Side-chain changes in a nanobody designed against a Streptomyces ASCH domain protein

The target was an ASCH domain-containing protein from an unclassified Streptomyces, and the binder was a 118-residue nanobody, numbered here sequentially along its chain. All structures and binding effects were computed, and none was measured.

Target sequence: MNSQSLYFHPDYLDAVRAGRKTTTVRFRDPVEAGPVSLVFELDEEVVLPGVVTQVTEKTVARLSDVDARADGFRDLAELHDRLRYHYPDIGPADTITVVHFRPVR

Starting design: EVQLVESGGGLVQAGGSLRLSCAASGSGARLYFMRWYRQAPGKQRELVASITISGKAKYVDSVKGRFTISRDNAENTLYLQMNSLKPEDTAVYYCWDVNPDFSSQQYWGQGTQVTVSS

Folding the sequences together gives this model.
Amino acid sequence: MNSQSLYFHPDYLDAVRAGRKTTTVRFRDPVEAGPVSLVFELDEEVVLPGVVTQVTEKTVARLSDVDARADGFRDLAELHDRLRYHYPDIGPADTITVVHFRPVR
Amino acid sequence: EVQLVESGGGLVQAGGSLRLSCAASGSGARLYFMRWYRQAPGKQRELVASITISGKAKYVDSVKGRFTISRDNAENTLYLQMNSLKPEDTAVYYCWDVNPDFSSQQYWGQGTQVTVSS
Repeated sequence: MNSQSLYFHPDYLDAVRAGRKTTTVRFRDPVEAGPVSLVFELDEEVVLPGVVTQVTEKTVARLSDVDARADGFRDLAELHDRLRYHYPDIGPADTITVVHFRPVR
Repeated sequence: EVQLVESGGGLVQAGGSLRLSCAASGSGARLYFMRWYRQAPGKQRELVASITISGKAKYVDSVKGRFTISRDNAENTLYLQMNSLKPEDTAVYYCWDVNPDFSSQQYWGQGTQVTVSS
């Protein structure tokens, strides 16, 4: 199977390795369960093998502090701020995807 | 939807210079993992230069010392300064990005033609 890749801001590398970031919230980005490459663009490209274990959907309005912390944010307010920063027109009724993943060893 | 638009191409004599720009536009557009590619007639597209979010640049050997990639995060614009141009640099130049926040979708510009005459 051709590999699926998930790209991350490089600041998340440590959190992903440590298991503090276990989800990535996606908007208008279809993701399938199964093998995945976790890609971080630092001074060198870092690729971790991983697996998407579950893909769920919910509206922005249904996001919680628990969702935010699993995604590597301090709280829900930070997650909302980051979503609006990238998608200024995103609203509470818009559907987002919560992608559960882990690196493999 | 994010769009990448290249500009600055044209016809130039060998030894000349051009500066290419790639502007990111659309809702939530930002520059992340940026690259310049080029495709000469009858050839496969090839990487020319890349620049990380932190500003670290890499180049293929054939352009080192002649081309400089840079980014202006405040203007959401990627640049390629091309000096000492050679006829073999003739190609369509494309910018490329992948947005790592809330999406891993790759974006390609439509390209800008660079023609270097001898």

The starting design leaned mainly on CDR3. Its Phe102 sat among the target's Val25, Phe73, Leu79, Arg82, Leu83, His86 and Tyr87, and shared a backbone hydrogen bond with target Phe27. Beside it, Asp101 paired with target Arg82, while Ser103 and Ser104 hydrogen-bonded to target Arg26. The binder's Phe33, Val98, Pro100 and Ser104 gathered around target Tyr7. From CDR1, Arg30 and Tyr32 reached the target helix carrying Tyr85 and His86. The binder's Arg35 and CDR2 faced an acidic stretch of the target, from Glu41 to Glu45.

Each variant was made from the running best, initially this design, and compared with it.

1. Put simply, Gly28Gln/Arg35Asn was predicted to make the binder stick less tightly. Gly28 had only grazed target Tyr85 and His86, whereas Arg35 had formed a salt bridge with target Glu45. The variant could not be placed reliably on the target. Short, neutral asparagine cannot make that salt bridge, a plausible cost, but neither substitution was tested alone.

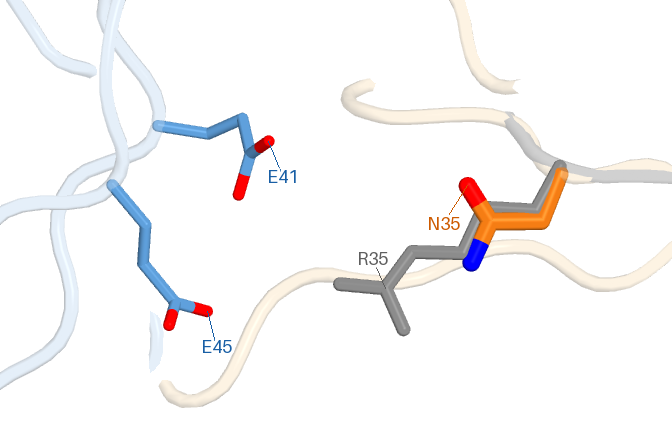
Arg35Asn near target Glu41 and Glu45, overlaid on the earlier pose, with the old side chain gray, the new one orange and target residues blue. The close-ups each come from a single predicted structure, whose polar contacts are dashed; a bond that most other predictions lack is treated as absent in the text.

2. For Ser27Gln, predicted affinity was essentially unaltered. Ser27 in CDR1 had brushed target His86 and Pro88, and the longer glutamine found no lasting partner. Little was given up or gained, and the starting design remained the running best.

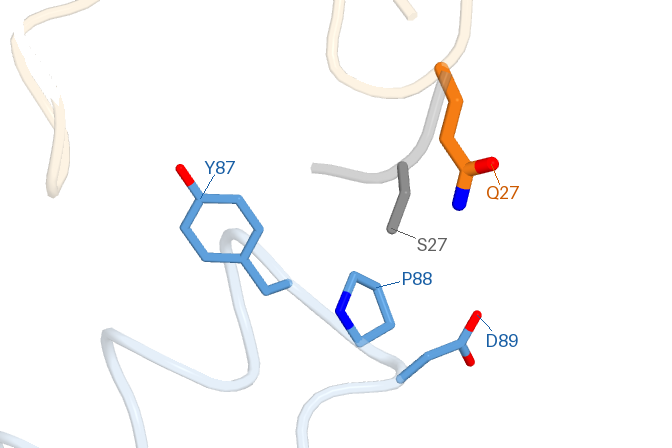
Ser27Gln beside target Tyr87, Pro88 and Asp89.

3. Relative to the running best, Phe102Ile/Ser104Gly seemed in the model to disfavor complex formation, and no dependable pose emerged. Isoleucine is hydrophobic but lacks the flat ring that had occupied the pocket by target Phe73 and Tyr87. Glycine removed the hydroxyl from a serine that had hydrogen-bonded to target Arg26 and the Tyr7 backbone. Either loss could have been responsible.

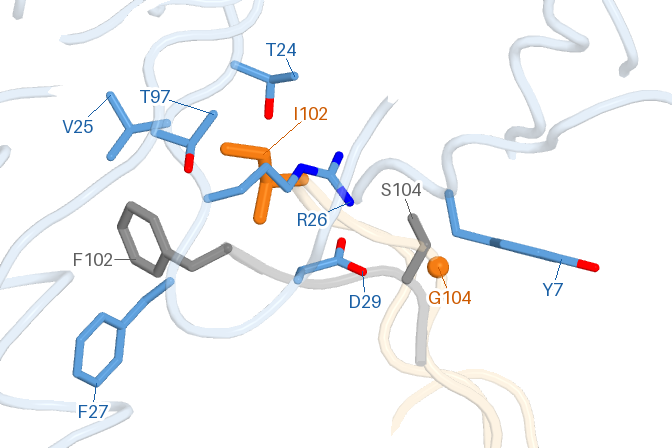
Phe102Ile/Ser104Gly overlaid on the earlier pose, near target Tyr7, Val25, Arg26 and Phe27.

4. The binder bearing Gly28Trp/Arg30Leu/Asp101Tyr/Ser103Phe was predicted to stick worse than the running best. Its placement was uncertain. Arg30 had hydrogen-bonded to target Tyr85, Asp101 to Arg82 and His86, and Ser103 had rested against target Asp29. Introducing several bulky rings may have crowded the loops, though no single substitution could be blamed.

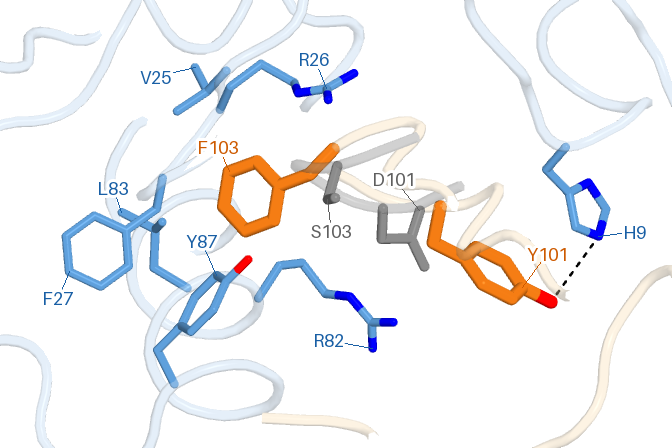
Asp101Tyr and Ser103Phe with target His9, Arg26, Arg82 and Tyr87.

5. In short, Arg30Leu left the binder sticking about as before in the prediction. Leucine still lay against target Tyr85 but could not keep arginine's hydrogen bond, and binder Ile53 lost touch with target Pro10. The hydrogen bond therefore appeared dispensable. The substitution was not kept.

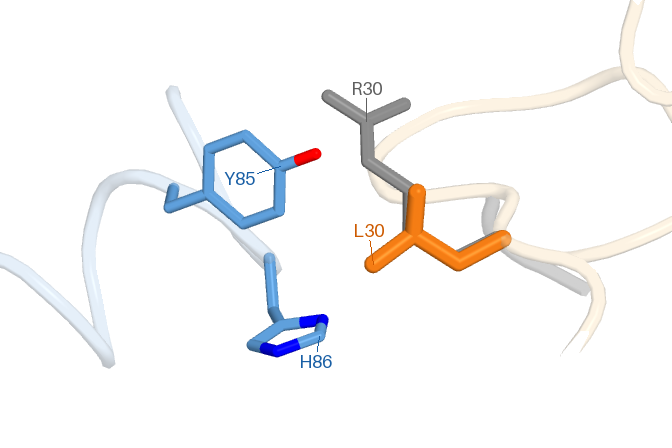
Arg30Leu next to target Tyr85 and His86.

6. Predicted affinity was compromised for Gly28Ile/Ser104His, which had no trustworthy pose. Ser104 had nestled among target Tyr7, Arg26 and Asp29, where an imidazole ring may not fit. Branched isoleucine could also have restricted the CDR1 backbone at position 28, so the cause remained ambiguous.

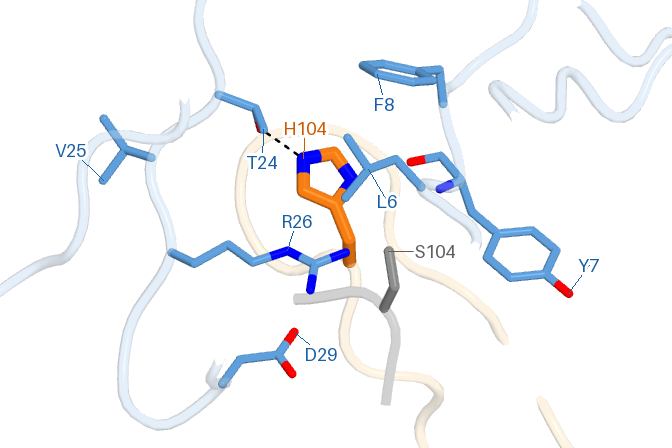
Ser104His among target Leu6, Tyr7, Arg26 and Asp29.

7. Compared with the running best, Thr52Val/Asp101Ser/Phe102Trp/Ser103Leu was computed to disfavor the complex. The model did not settle on a binding arrangement. Thr52 had touched target Leu42 and Asp43, and valine preserved its shape. The CDR3 changes were more drastic: they removed the charge facing target Arg82, enlarged the pocket ring and put a hydrophobic group where serine had met target Asp29. Their effects could not be separated.

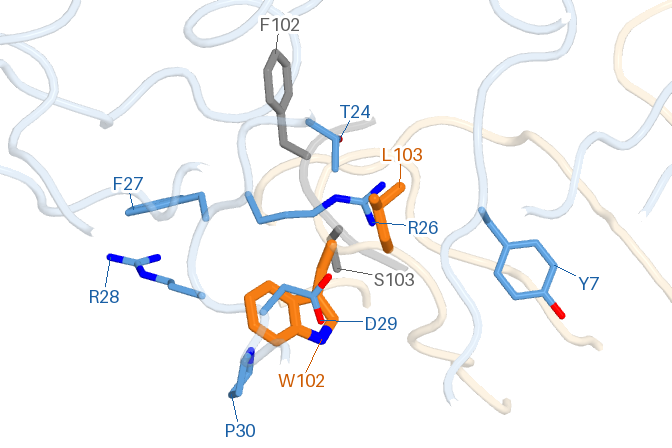
Phe102Trp and Ser103Leu overlaid on the earlier pose, near target Arg26, Phe27, Arg28 and Asp29.

8. With Arg30Phe/Val98Gly, the binder was expected to hold the target less well than the running best. Its position became unclear. Val98 had lain against target Tyr7, and glycine offers no side chain there and loosens the backbone. Since position 30 had tolerated leucine, losing valine was the likelier cause, although phenylalanine beside target Tyr85 was never tested alone.

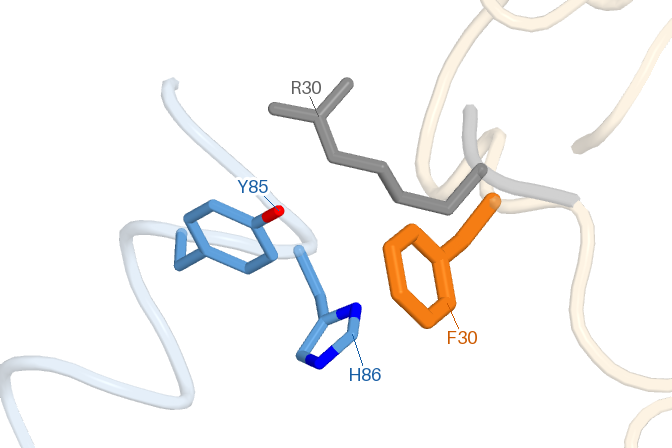
Arg30Phe overlaid on the earlier pose, beside target Tyr85 and His86.

9. Put simply, Arg30Gln/Tyr32Arg/Phe102Ile/Ser104Arg loosened predicted binding, and no credible complex was found. Tyr32 had both touched and hydrogen-bonded to target His86. The variant gave up that ring and the pocket ring of Phe102, and put a long cation at position 104, close to target Arg26. Any of these could have contributed.

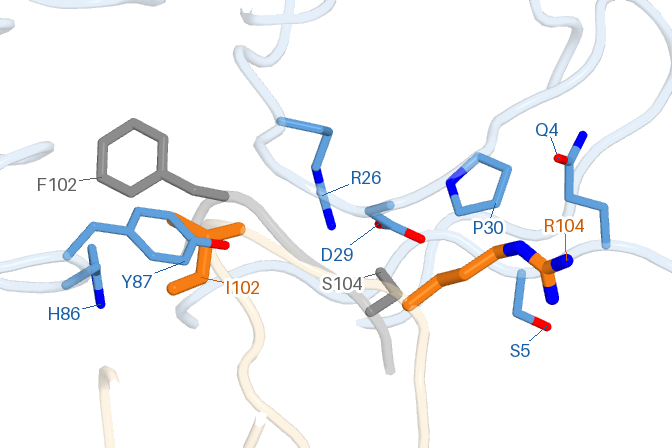
Phe102Ile and Ser104Arg with target Arg26, Asp29, His86 and Tyr87.

10. For Ser27Gln/Lys56His, predicted affinity was improved, and this variant became the running best. Gln27 again had no stable partner, while His56 in CDR2 rested against target Asp43 as lysine had. Because Ser27Gln alone had been neutral, the gain probably came from histidine or from the pairing. The contacts did not show why.

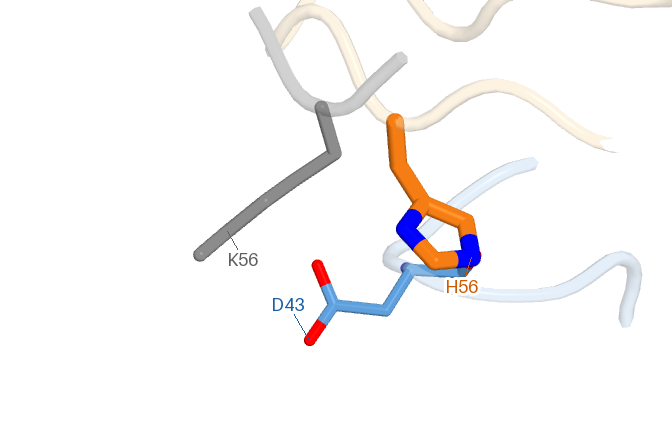
Lys56His against target Asp43.

11. Relative to the running best, Phe102Met seemed to disfavor modelled complex formation strongly. This substitution alone left the binder without a reliable pose. Phenylalanine had filled the pocket formed by target Val25, Phe73, Leu79, Leu83 and their neighbors. Methionine is similarly hydrophobic but flexible and nonaromatic, which suggested that the pocket required a particular shape as well as a nonpolar group.

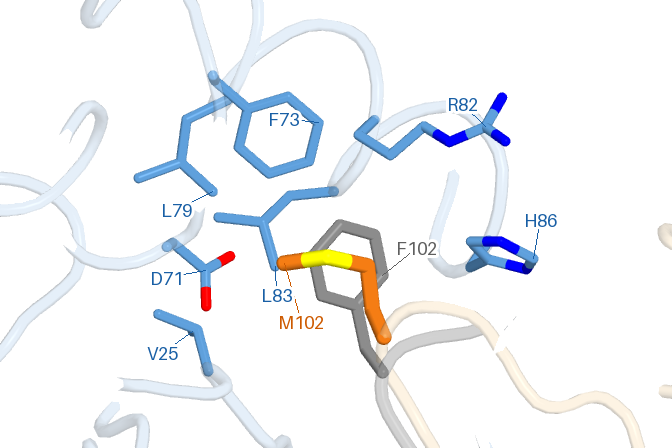
Phe102Met among target Val25, Phe73, Leu79, Arg82, Leu83 and His86.

12. The binder bearing Ser104Asp was predicted to stick far worse than the running best. It could no longer be positioned with confidence. Serine had fitted against target Leu6 and Tyr7 while hydrogen-bonding to the Tyr7 backbone, Arg26 and, through its own backbone, Asp29. Aspartate might have paired with Arg26, but was probably too large for this niche, and nearby Asp29 may have added repulsion.

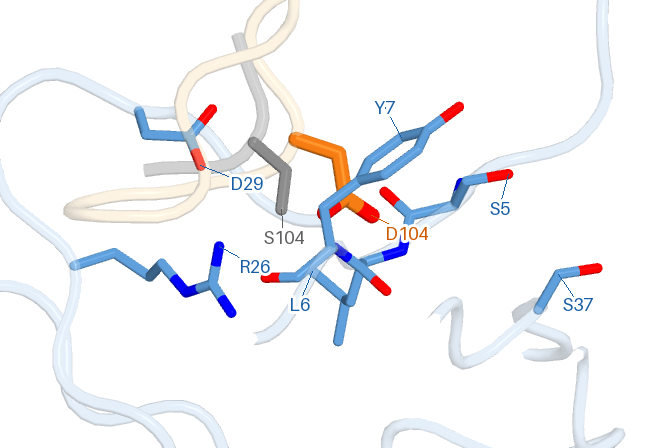
Ser104Asp overlaid on the earlier pose, near target Leu6, Tyr7, Arg26 and Asp29.

13. In short, Arg30Gly/Thr52Val/Asp101Trp/Gln105Arg tightened predicted binding, and all four substitutions were carried forward. Asp101 had by then been hydrogen-bonding to target His9, His86 and Tyr87. Tryptophan instead spread across target His9, Tyr12, Phe73, Arg82 and His86, a largely aromatic surface suited to a broad ring. Arg105 hydrogen-bonded to the backbone of target Phe27 and Arg28, where glutamine had only skimmed the surface. Val52 sat more firmly than threonine against target Glu41, Leu42 and Asp43. Gly30 gave up a marginal contact with target Tyr85, and binder Pro100 lost its contact with target Tyr7. The credit belonged to the set as a whole.

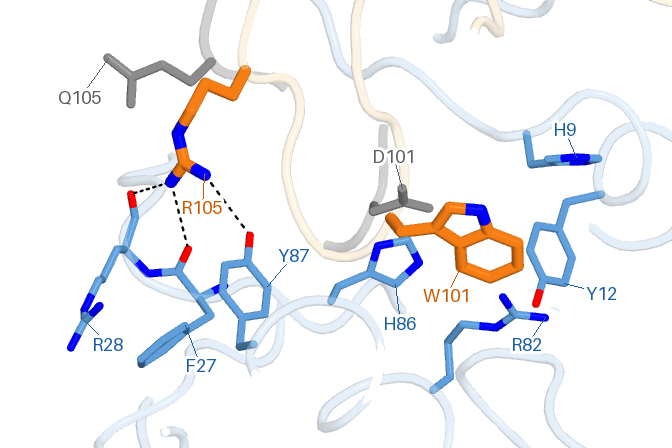
Asp101Trp and Gln105Arg with target His9, Tyr12, Phe27, Arg28, Arg82 and His86.

14. Predicted affinity was improved for Ala57Thr, which joined the running best. Neither residue at this CDR2 position made lasting contact with the target. Elsewhere, binder Gln27 settled against target Tyr87 and hydrogen-bonded to the side chain and backbone of Asp89, while Val52 left target Asp43. Threonine favors extended backbones and may have adjusted the binder's seating, but no direct contact explained the gain.

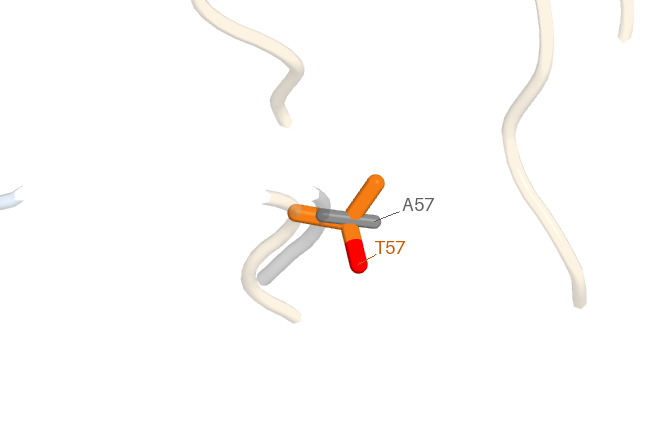
Ala57Thr, with the old binder overlaid on the new pose and no target residue close enough to draw.

15. Against the running best, Ser104Asn was computed to disfavor the complex heavily. Asparagine nevertheless kept serine's contacts with target Leu6, Tyr7, Arg26 and Asp29, and added a hydrogen bond to the target Ser5 backbone. Farther away, binder Gln27 lost its hold on target Asp89. The local contacts did not explain so large a drop, though the bigger side chain may have shifted the binder. As neutral asparagine and charged aspartate both fared badly, size seemed a better explanation than charge.

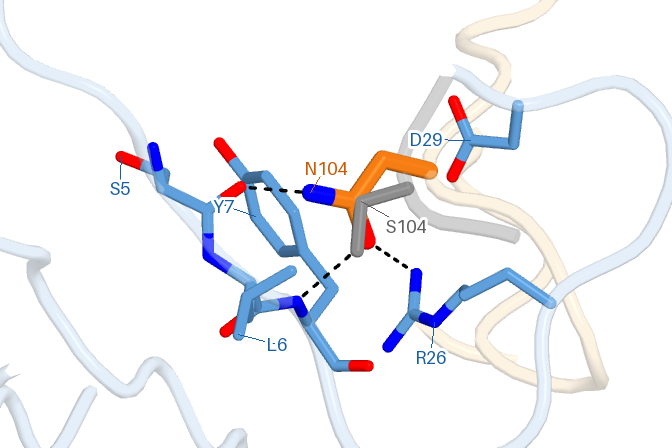
Ser104Asn among target Ser5, Leu6, Tyr7, Arg26 and Asp29.

16. The binder bearing Gly28Phe/Tyr32Arg/Phe102Tyr/Ser103Thr was expected to stick much worse than the running best, and its pose was unresolved. Gly28 had come to share a backbone hydrogen bond with target His86, against which Tyr32 also rested. Both substitutions risked disturbing that arrangement. Tyrosine added a hydroxyl to the ring that had filled the mostly hydrophobic pocket, and threonine added a branch near target Asp29. Individual costs remained unknown.

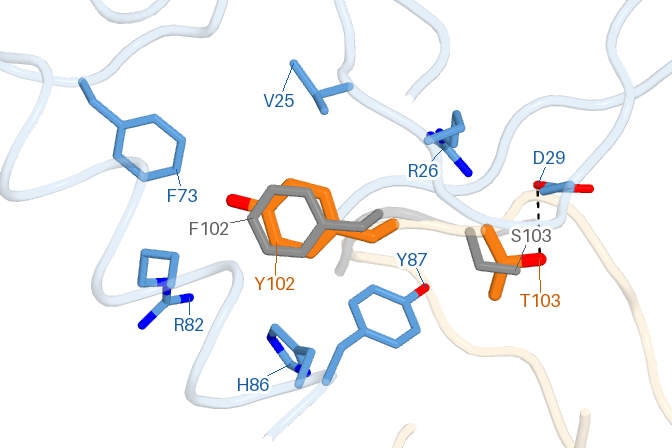
Phe102Tyr and Ser103Thr with target Val25, Arg26, Asp29, Phe73 and His86.

17. Put simply, Gly28Ala/Pro100Ile/Phe102Ser/Ser104Gly made predicted binding far weaker, with no convincing placement. Pro100 had lain along target Tyr7, Phe8 and His9, and its ring probably braced CDR3. Serine at 102 could hardly fill the pocket, and glycine at 104 had no hydroxyl to offer. These losses came together with the change at Gly28, so none was isolated.

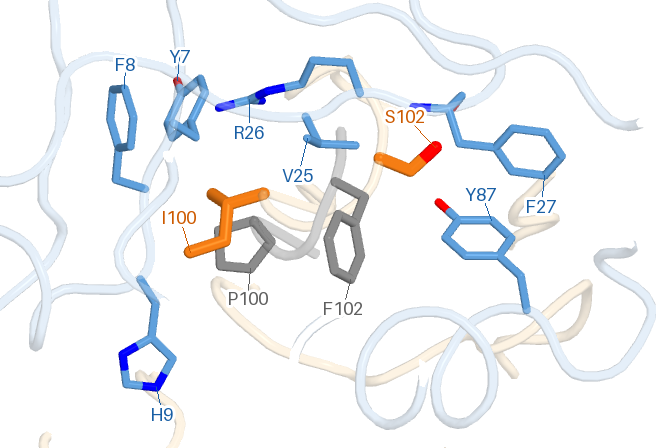
Pro100Ile and Phe102Ser overlaid on the earlier pose, near target Tyr7, Phe8, His9, Val25 and Tyr87.

The best design overall was variant 14, carrying Ser27Gln/Arg30Gly/Thr52Val/Lys56His/Ala57Thr/Asp101Trp/Gln105Arg. It was predicted to bind far better than the start, although confidence in its modelled interface was only moderate.

Final design: EVQLVESGGGLVQAGGSLRLSCAASGQGAGLYFMRWYRQAPGKQRELVASIVISGHTKYVDSVKGRFTISRDNAENTLYLQMNSLKPEDTAVYYCWDVNPWFSSRQYWGQGTQVTVSS

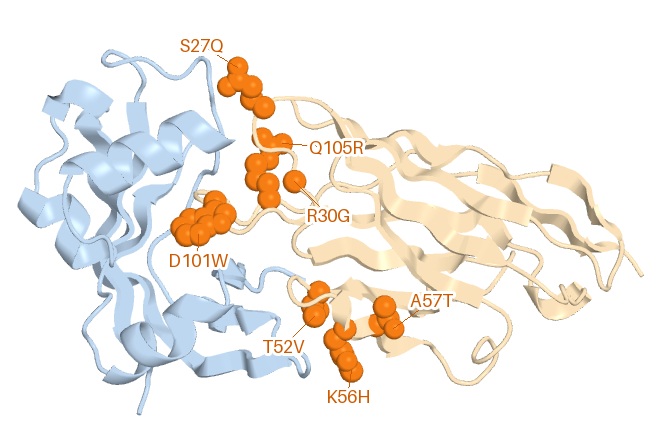
The whole final complex, with the target pale blue, the binder pale orange and side chains that differ from the start shown as orange spheres.

Taken together, the predictions favored an interface centered on CDR3. The clearest preferences were phenylalanine at binder position 102, in the pocket by target Val25, Phe73 and Leu83, and small, hydrogen-bonding serine at 104, between target Tyr7 and Arg26. Single substitutions at either position were very costly.

They also favored, as part of a group, a broad aromatic at 101 against target His9 and Tyr12, arginine at 105 reaching the target backbone, and valine at 52. Histidine at 56 and threonine at 57 accompanied further gains for less obvious reasons, and glutamine at 27 eventually engaged target Asp89. Position 30 did not need arginine.

The binder's Gly28 and Tyr32 by target His86, Val98 and Pro100 by target Tyr7, Ser103 by target Asp29, and Arg35 facing the target's glutamates seemed worth keeping, though they were changed only in combinations. Above all, the predictions argued against replacing the ring at 102 or enlarging the side chain at 104.